# Reshaping a minibinder against an anti-anti-sigma factor

The surface this binder covers on the anti-anti-sigma factor of Nonomuraea solani has two parts: helices bearing aliphatic and basic side chains, and neighboring loops bearing acidic and aromatic ones. The binder is a helical miniprotein of 81 residues.

Target sequence: MYGRHPPLTDVTLVPHPLGLKVTGEIDYANRHVLAGALDQALQTGKQDLRLDLSGLTFIDVAGMRVIVAGAGRLPQGRRLILAPVSPQARRLLTLTGWRHASGLHMP

Starting binder: PSFKDRFRAAFKGALRRLIAALRDGDKAAEAAAVAAILATNDYFFRRATTDEERRLLKRGQTGFLDNPDDPDKLEELEENI

Predicted complex (target, then binder):
Amino acid sequence: MYGRHPPLTDVTLVPHPLGLKVTGEIDYANRHVLAGALDQALQTGKQDLRLDLSGLTFIDVAGMRVIVAGAGRLPQGRRLILAPVSPQARRLLTLTGWRHASGLHMP
Amino acid sequence: PSFKDRFRAAFKGALRRLIAALRDGDKAAEAAAVAAILATNDYFFRRATTDEERRLLKRGQTGFLDNPDDPDKLEELEENI
């Protein structure tokens, strides 16, 4: 009987300015959804990408690594802009040192 | 030891190593600790078979991540798991 569900995870393309909006939870079961969306966004244009994490209620370390790896695949001069960043995501980025990762920008 | 206890022990150990590496400025130890956190995360999430186990794993990690980012509180974070 399927009566309970975790919060729905959604990754939505935002066209102007180009980016993604993430809501819900990112874990082992759905990390690939985020990775796929980032791959598509990286291939869609040449402008900076914006990543809106305001609706993100949970992300594990491996999920954050997907984001950081995506930023690292950007060509020089193109950035992944994390705005806004939840306190949880900010703390994880600080503890791991990924706050300073190539291609990543936190205003 | 239970599933919960094994997860908390492994995650707490890797977290302690990360905190120490950050304090010492040791980039190699930091990278190793991050790799251990990722490996622990993948190991236990792949083996969780119920929604309760998955919530337990998320709650354990979320508990740490919800604490304020304060140098004086890093030792306190080690005790929250």
């Amino acid at each position: 009987m399927y009566g309970r569900h975790p919060p729905l995870t959604d990754v939505t393309l935002v066209p102007h300015p180009l980016g993604l909006k993430v809501t819900g939870e990112i874990d082992y079961a759905n990390r690939h959804v985020l990775a796929g969306a980032l791959d598509q966004a990286l291939q869609t244009g040449k402008q900076d990408l914006r990543l809106d994490l305001s609706g993100l209620t949970f992300i594990d370390v491996a999920g954050m690594r997907v984001i950081v790896a995506g930023a690292g695949r950007l060509p020089q001069g193109r950035r992944l802009i994390l705005a806004p960043v939840s306190p949880q995501a900010r703390r994880l980025l600080t503890l791991t040192g990924w706050r300073h990762a190539s291609g990543l920008h936190m205003p | 030891p239970s599933f919960k206890d094994r997860f908390r022990a492994a995650f707490k150990g890797a977290l302690r190593r990360l905190i120490a590496a950050l304090r010492d400025g040791d980039k190699a130890a930091e990278a190793a600790a991050v790799a251990a956190i990722l490996a622990t995360n993948d190991y236990f999430f792949r083996r969780a078979t119920t929604d309760e186990e998955r919530r337990l794993l998320k709650r354990g990690q979320t508990g740490f991540l919800d604490n304020p980012d304060d140098p004086d509180k890093l030792e306190e974070l080690e005790e929250n798991i």

All structures and binding effects here are computed estimates that only experiments could confirm. Each variant is built on, and compared with, the best design so far, called the template. Mutations always refer to the binder.

## 1. Asp51Glu and Thr62Ser

Both positions lie in helix 3, where Asp51 grazes the target's Arg4 and Thr62 grazes its Phe58. The predicted verdict on the pair is greatly improved binding, and this variant becomes the template.

Glu51 finds no stable partner, but Ser62 hydrogen-bonds to the target's Gln88, and the binder's Phe11 and Asn41 now rest on the target's Val61. The new bond may help, although neither mutation is tested alone.

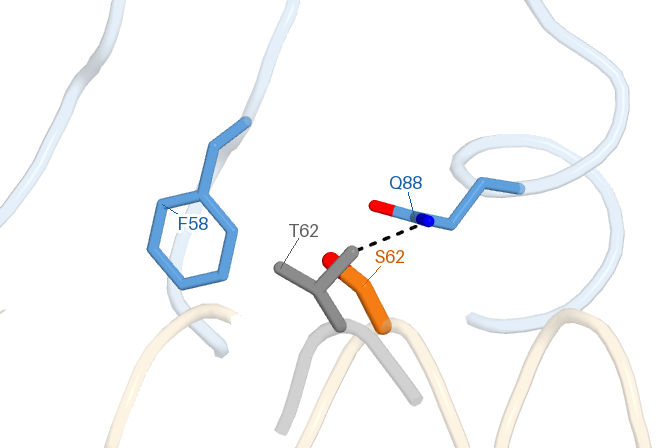
Thr62Ser near the target's Phe58 and Gln88, with the old side chain gray, the new one orange and target residues blue. Each close-up shows one of several predicted models, with close polar atoms joined by dashes; the text counts only contacts that most of the models share.

## 2. Arg46Pro

Arg46, in helix 2, lies against the target's Tyr28. When introduced into this binder, Arg46Pro is predicted to severely impair binding, so the template stays.

No reliable pose emerges. Proline lacks the backbone NH that a helix uses for hydrogen bonding, so it probably distorts helix 2.

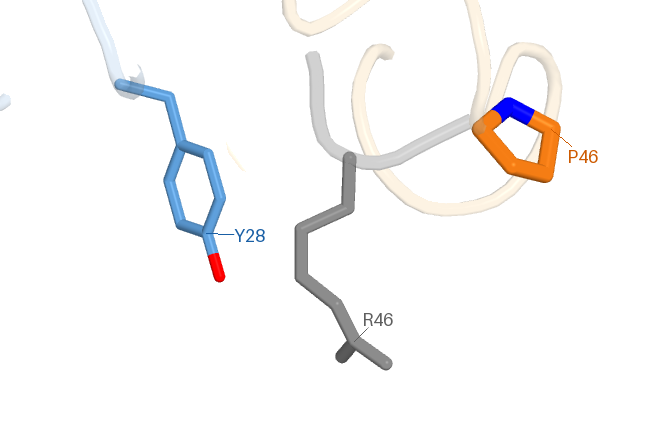
Arg46Pro laid onto the template's pose, beside the target's Tyr28.

## 3. Leu15Phe and Arg46Tyr

Leu15, in helix 1, brushes the target's Leu95 and Thr96, while Arg46 leans on its Tyr28. Note: these mutations are expected to leave the complex about as stable as before, and they are not kept.

Neither new ring makes a lasting contact. Some packing on the target's Val61 and Trp98 disappears, while the backbone of the binder's Ser62 gains a hydrogen bond to the target's Gln88. Arginine appears dispensable at position 46.

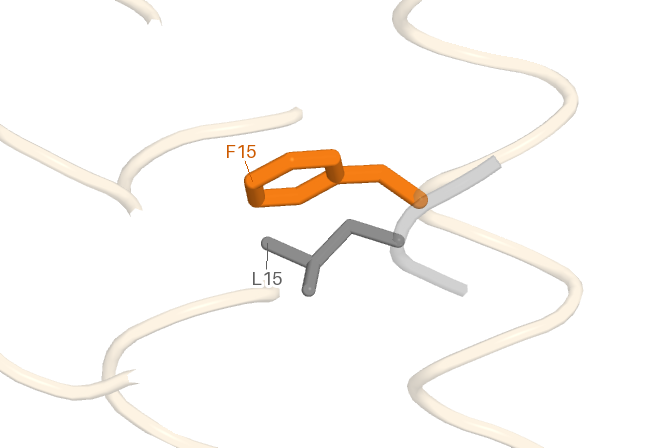
Leu15Phe, with the old binder laid onto the new pose and no target residue near enough to draw.

## 4. Lys58Glu and Gln61Glu

In helix 3, Lys58 forms salt bridges with the target's Glu25 and Asp27 and lies against its Phe58. Gln61 touches the same ring and hydrogen-bonds to the backbone of the target's Ile59. Due to these mutations, the predicted interaction is badly undermined, and both are discarded.

The pose becomes uncertain. Two new carboxylates facing acidic loops would likely be repelled, though their separate effects are unknown.

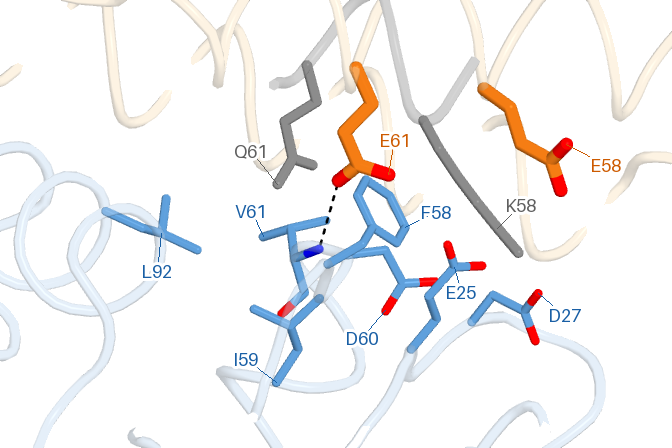
Gln61Glu and Lys58Glu with the target's Glu25, Asp27, Phe58, Ile59, Asp60, Val61 and Leu92.

## 5. Arg46Gln

This mutation removes the charge from the helix 2 residue that rests on the target's Tyr28. The computed verdict on Arg46Gln is essentially unchanged binding, so arginine remains.

Gln46 still lies against the tyrosine and adds a hydrogen bond to it. A long, neutral, helix-friendly side chain seems to serve equally well.

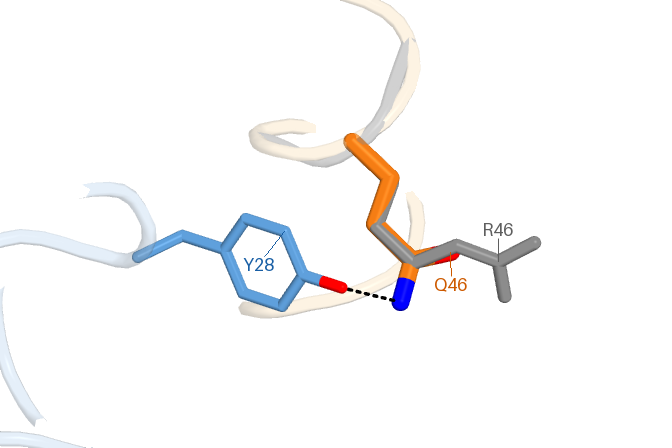
Arg46Gln beside the target's Tyr28.

## 6. Phe45Pro

Phe45, in helix 2, nestles among the target's Asp27, Tyr28, Phe58 and Asp60. In this binder, Phe45Pro is predicted to impair binding sharply, and it is dropped.

The variant cannot be placed with confidence. Proline probably both disrupts the helix and leaves empty the space that the ring filled.

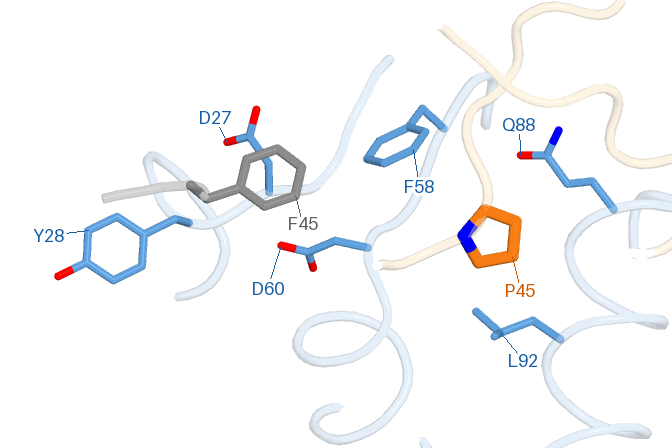
Phe45Pro laid onto the template's pose, with the target's Asp27, Tyr28, Phe58, Asp60, Gln88 and Leu92.

## 7. Lys58Ala and Glu78Asp

Lys58 pairs with the target's Glu25 and Asp27, whereas Glu78, in helix 4, has no regular contact with the target. Note: the two mutations are expected to weaken the complex greatly, so the template stands.

No dependable pose is found. Losing the lysine's salt bridges is the likelier cause, but aspartate could also destabilize helix 4.

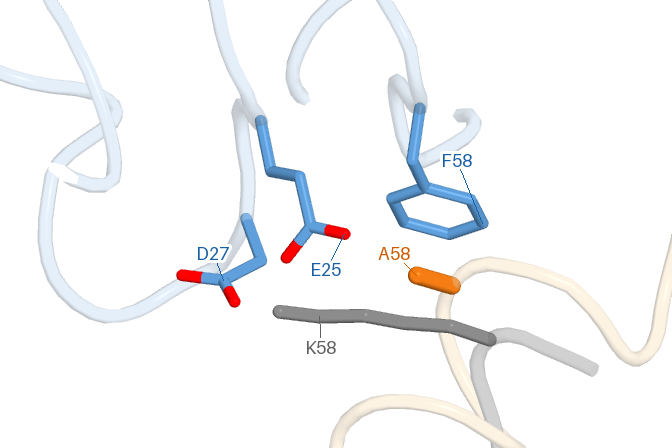
Lys58Ala laid onto the template's pose, facing the target's Glu25, Asp27 and Phe58.

## 8. Ile81Leu

Ile81, at the binder's C-terminus, makes no consistent contact with the target. With Ile81Leu, the modelled interaction is practically undisturbed, and the mutation is not adopted.

Leu81 only skims the target's Thr94, Leu95 and Gly97, presumably too lightly to matter.

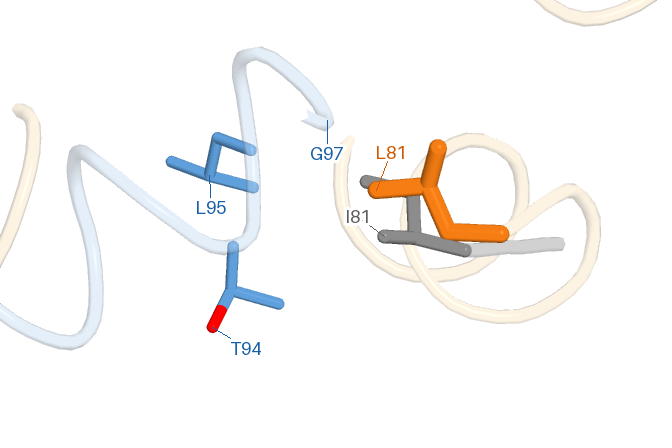
Ile81Leu near the target's Thr94, Leu95 and Gly97.

## 9. Lys58Phe

Here an aromatic ring replaces the lysine that bridges the target's Glu25 and Asp27 and touches its Phe58. The predicted verdict on Lys58Phe is greatly reduced binding, so lysine stays.

The new ring still contacts the target's Glu25 and Phe58, but the salt bridges vanish. The binder shifts, gaining contact with the target's Leu95 and losing contacts with its Val61, Thr96 and Trp98. All three replacements of Lys58 remove its positive charge, and this single mutation best supports the inference that the charge matters.

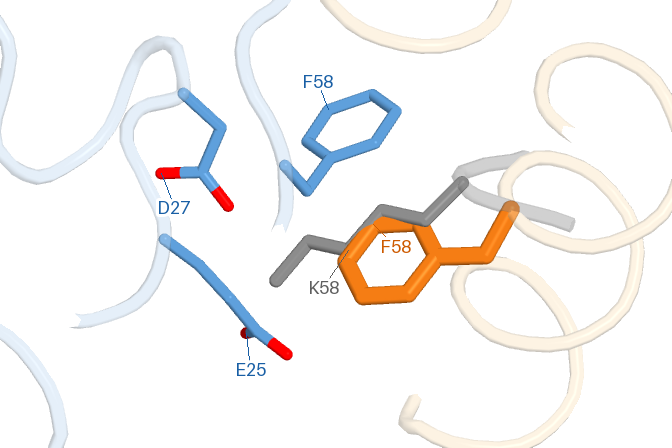
Lys58Phe with the target's Glu25, Asp27 and Phe58.

## 10. Phe11Trp

Phe11, in helix 1, sits against the target's Val61. When introduced into this binder, Phe11Trp is predicted to impair binding, and it is set aside.

Trp11 keeps that contact, but the binder's Asn41 loses its own with the same valine, while its Asp66 gains a salt bridge to the target's Arg91. The larger ring may crowd the site, though the contacts give no clear explanation.

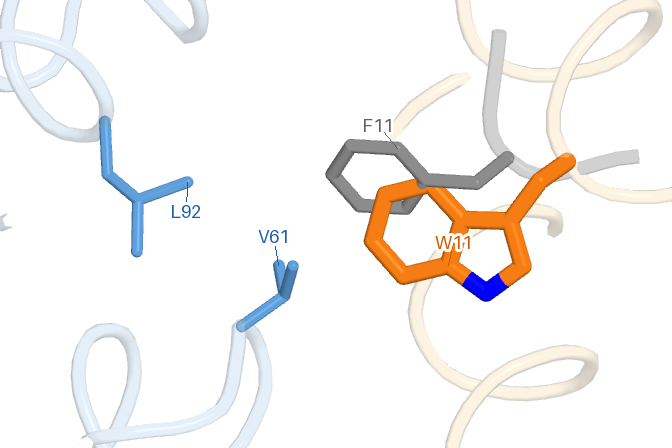
Phe11Trp near the target's Val61 and Leu92.

## 11. Asp42Glu

Asp42, in helix 2, touches the target's Tyr28, forms a salt bridge with its Arg31 and sits near the like charge of its Asp60. Note: Asp42Glu is expected to weaken the complex, so aspartate is retained.

Glu42 keeps both charge interactions but no longer lies against the tyrosine. The extra methylene probably spoils a close fit.

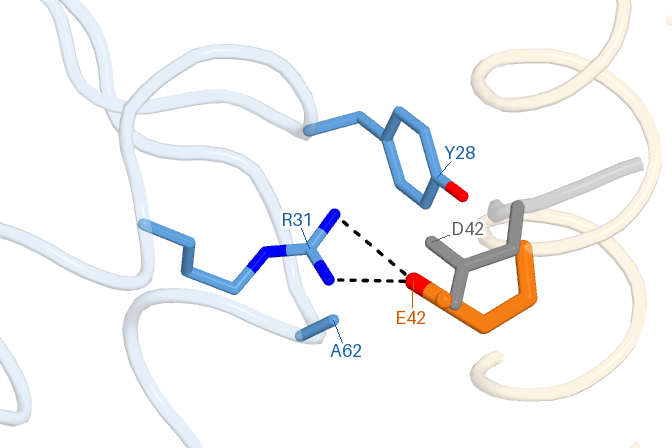
Asp42Glu with the target's Tyr28, Arg31 and Ala62.

## 12. Pro68Phe

Pro68, in the loop after helix 3, has no persistent contact with the target. Due to Pro68Phe, the predicted interaction is reinforced, and the variant becomes the template.

Phe68 settles against the target's Arg91 and Leu95. The pose shifts, bringing the binder's Val34 onto that leucine and its Leu38 onto both the leucine and the target's Thr96. Some contacts with the target's Val61, Thr96 and Trp98 are lost elsewhere. Covering more nonpolar surface, which can include an arginine's aliphatic stem, likely outweighs those losses.

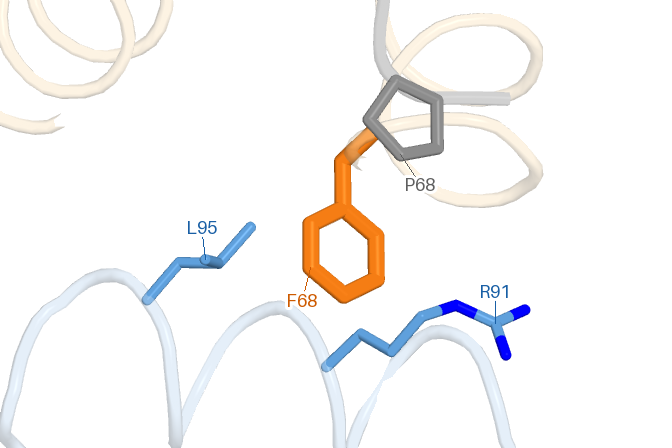
Pro68Phe beside the target's Arg91 and Leu95.

## 13. Phe45Met

In the current template, Phe45 rests on the target's Phe58 and Asp60. The computed verdict on Phe45Met is improved binding, and the mutation is carried forward.

Met45 keeps both contacts and reaches the target's Asp27, against which the binder's Lys58 now also lies closely. The binder's Leu38 trades the target's Thr96 for its Val61. Flexible methionine may fit these loops better than a rigid ring while, unlike proline, preserving the helix.

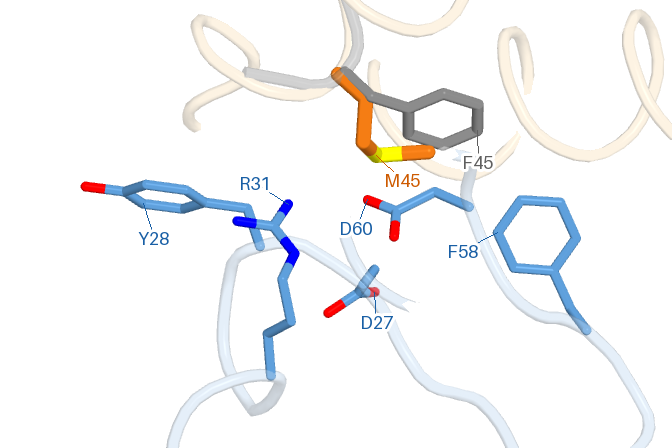
Phe45Met among the target's Asp27, Tyr28, Arg31, Phe58 and Asp60.

## 14. Gln61Leu and Asp66Ser

In helix 3, Gln61 touches the target's Phe58 and bonds to its Ile59 backbone. Asp66 hydrogen-bonds to the target's Gln88 and forms a salt bridge with its Arg91. Introduced together, the mutations are predicted to improve binding, giving a new template.

Leu61 lies against the target's Phe58 and Asp60, both of which the binder's Met45 leaves. Ser66 merely grazes the target's Arg91, and the bond between the binder's Ser62 and the target's Gln88 disappears. The binder's Leu38 and Arg46 regain the target's Thr96 and Tyr28, respectively. Better nonpolar packing may outweigh the lost polar bonds, but neither mutation can be credited alone.

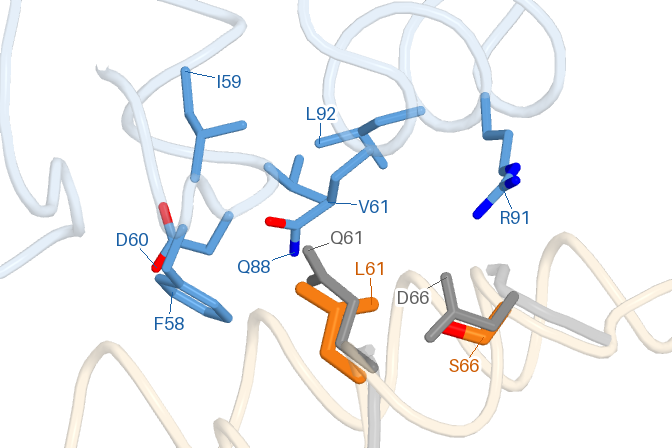
Gln61Leu and Asp66Ser with the target's Phe58, Ile59, Asp60, Val61, Gln88, Arg91 and Leu92.

## 15. Phe68Leu

Phe68 covers the target's Arg91 and Leu95 from the binder's loop. Note: Phe68Leu is expected to leave the complex roughly as strong, so phenylalanine stays.

Leu68 keeps only the arginine contact. Elsewhere, the binder's Arg55 meets the target's Arg4, and its Leu38 leaves the target's Thr96. A sizeable hydrophobic side chain seems sufficient at position 68, aromatic or not.

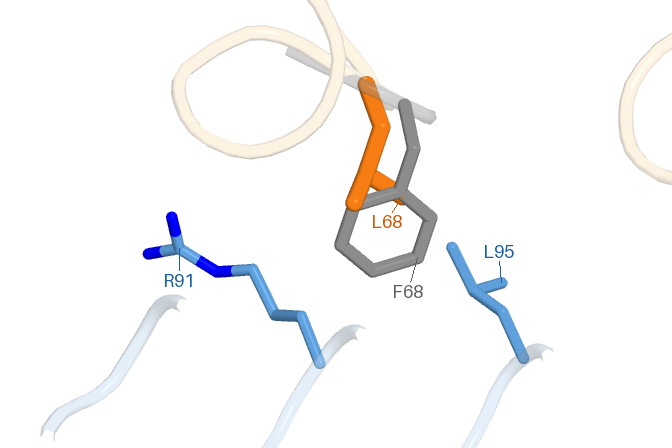
Phe68Leu beside the target's Arg91 and Leu95.

## 16. Arg46Asn and Arg55Gln

Arg46 leans on the target's Tyr28, while Arg55, in helix 3, brushes its Arg4. Due to these mutations, the predicted interaction is undermined, and neither is kept.

Asn46 hydrogen-bonds to the target's Arg31 instead, and Gln55 has no stable partner. The binder's Met45 moves from the target's Asp27 to its Asp60, and the binder's Lys58 packs less against the target's Glu25. Since earlier variants tolerate losing Arg46, asparagine's low helix propensity or the change at position 55 may be responsible.

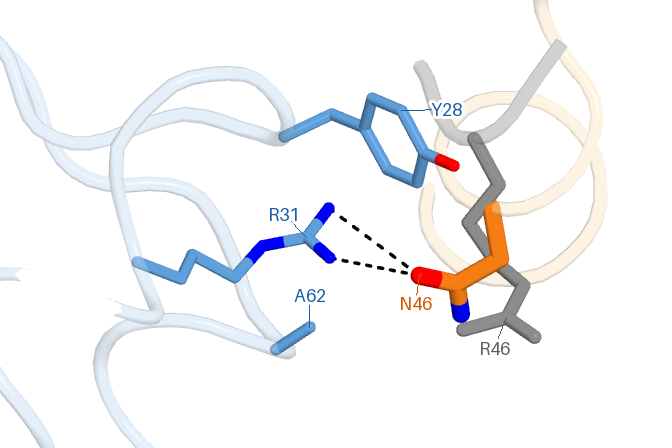
Arg46Asn with the target's Tyr28, Arg31 and Ala62.

## 17. Ser66Tyr

Ser66, in helix 3, makes only glancing contact with the target's Arg91. The predicted verdict on Ser66Tyr is virtually unchanged binding, so serine remains.

Tyr66 has a backbone hydrogen bond with that arginine, but its ring finds no packing partner, which may explain why the added bulk brings no gain.

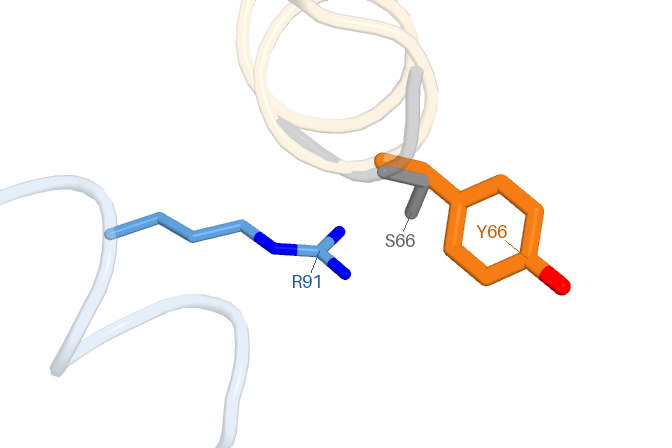
Ser66Tyr beside the target's Arg91.

## What the target asks of a binder

The best design is variant 14, which carries Phe45Met, Asp51Glu, Gln61Leu, Thr62Ser, Asp66Ser and Pro68Phe. It has a confidently modelled interface and is predicted to bind far better than the starting binder.

Final binder: PSFKDRFRAAFKGALRRLIAALRDGDKAAEAAAVAAILATNDYFMRRATTEEERRLLKRGLSGFLSNFDDPDKLEELEENI

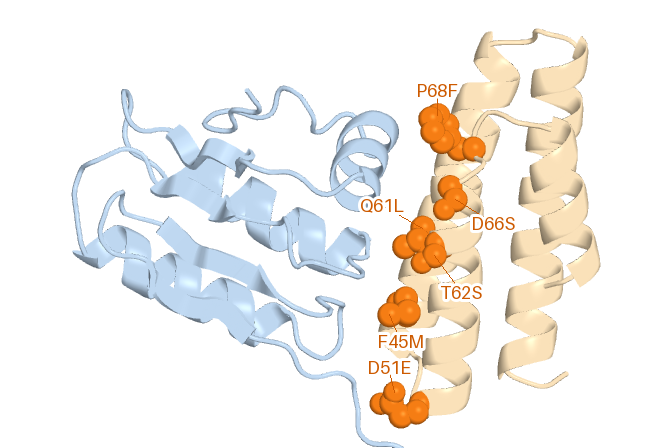
The whole final complex, with the target pale blue, the binder pale orange and side chains that differ from the start as orange spheres.

On the target's loops, the predictions favor a positive charge, supplied by the binder's Lys58, between the target's Glu25 and Asp27. They favor flexible, nonpolar Met45 beside it and are compatible with Leu61 on the target's Phe58 and Asp60, although that leucine is tested only alongside Ser66. Short Asp42, which ends up against the target's Val61, is preferred to glutamate.

On the target's helices, the predictions favor hydrophobic cover. The binder's Val34, Leu38, Phe64 and Phe68 surround the target's Leu95, and the binder's Leu65 lies across the target's Gln88, Arg91 and Leu92. Position 68 accepts phenylalanine or leucine, position 46 accepts arginine or glutamine against the target's Tyr28, and positions 66 and 81 appear permissive.

The predictions argue against removing the charge of Lys58, presenting carboxylates from positions 58 and 61 together to the acidic loops, enlarging Phe11 to tryptophan, and placing proline at position 45 or 46 in helix 2.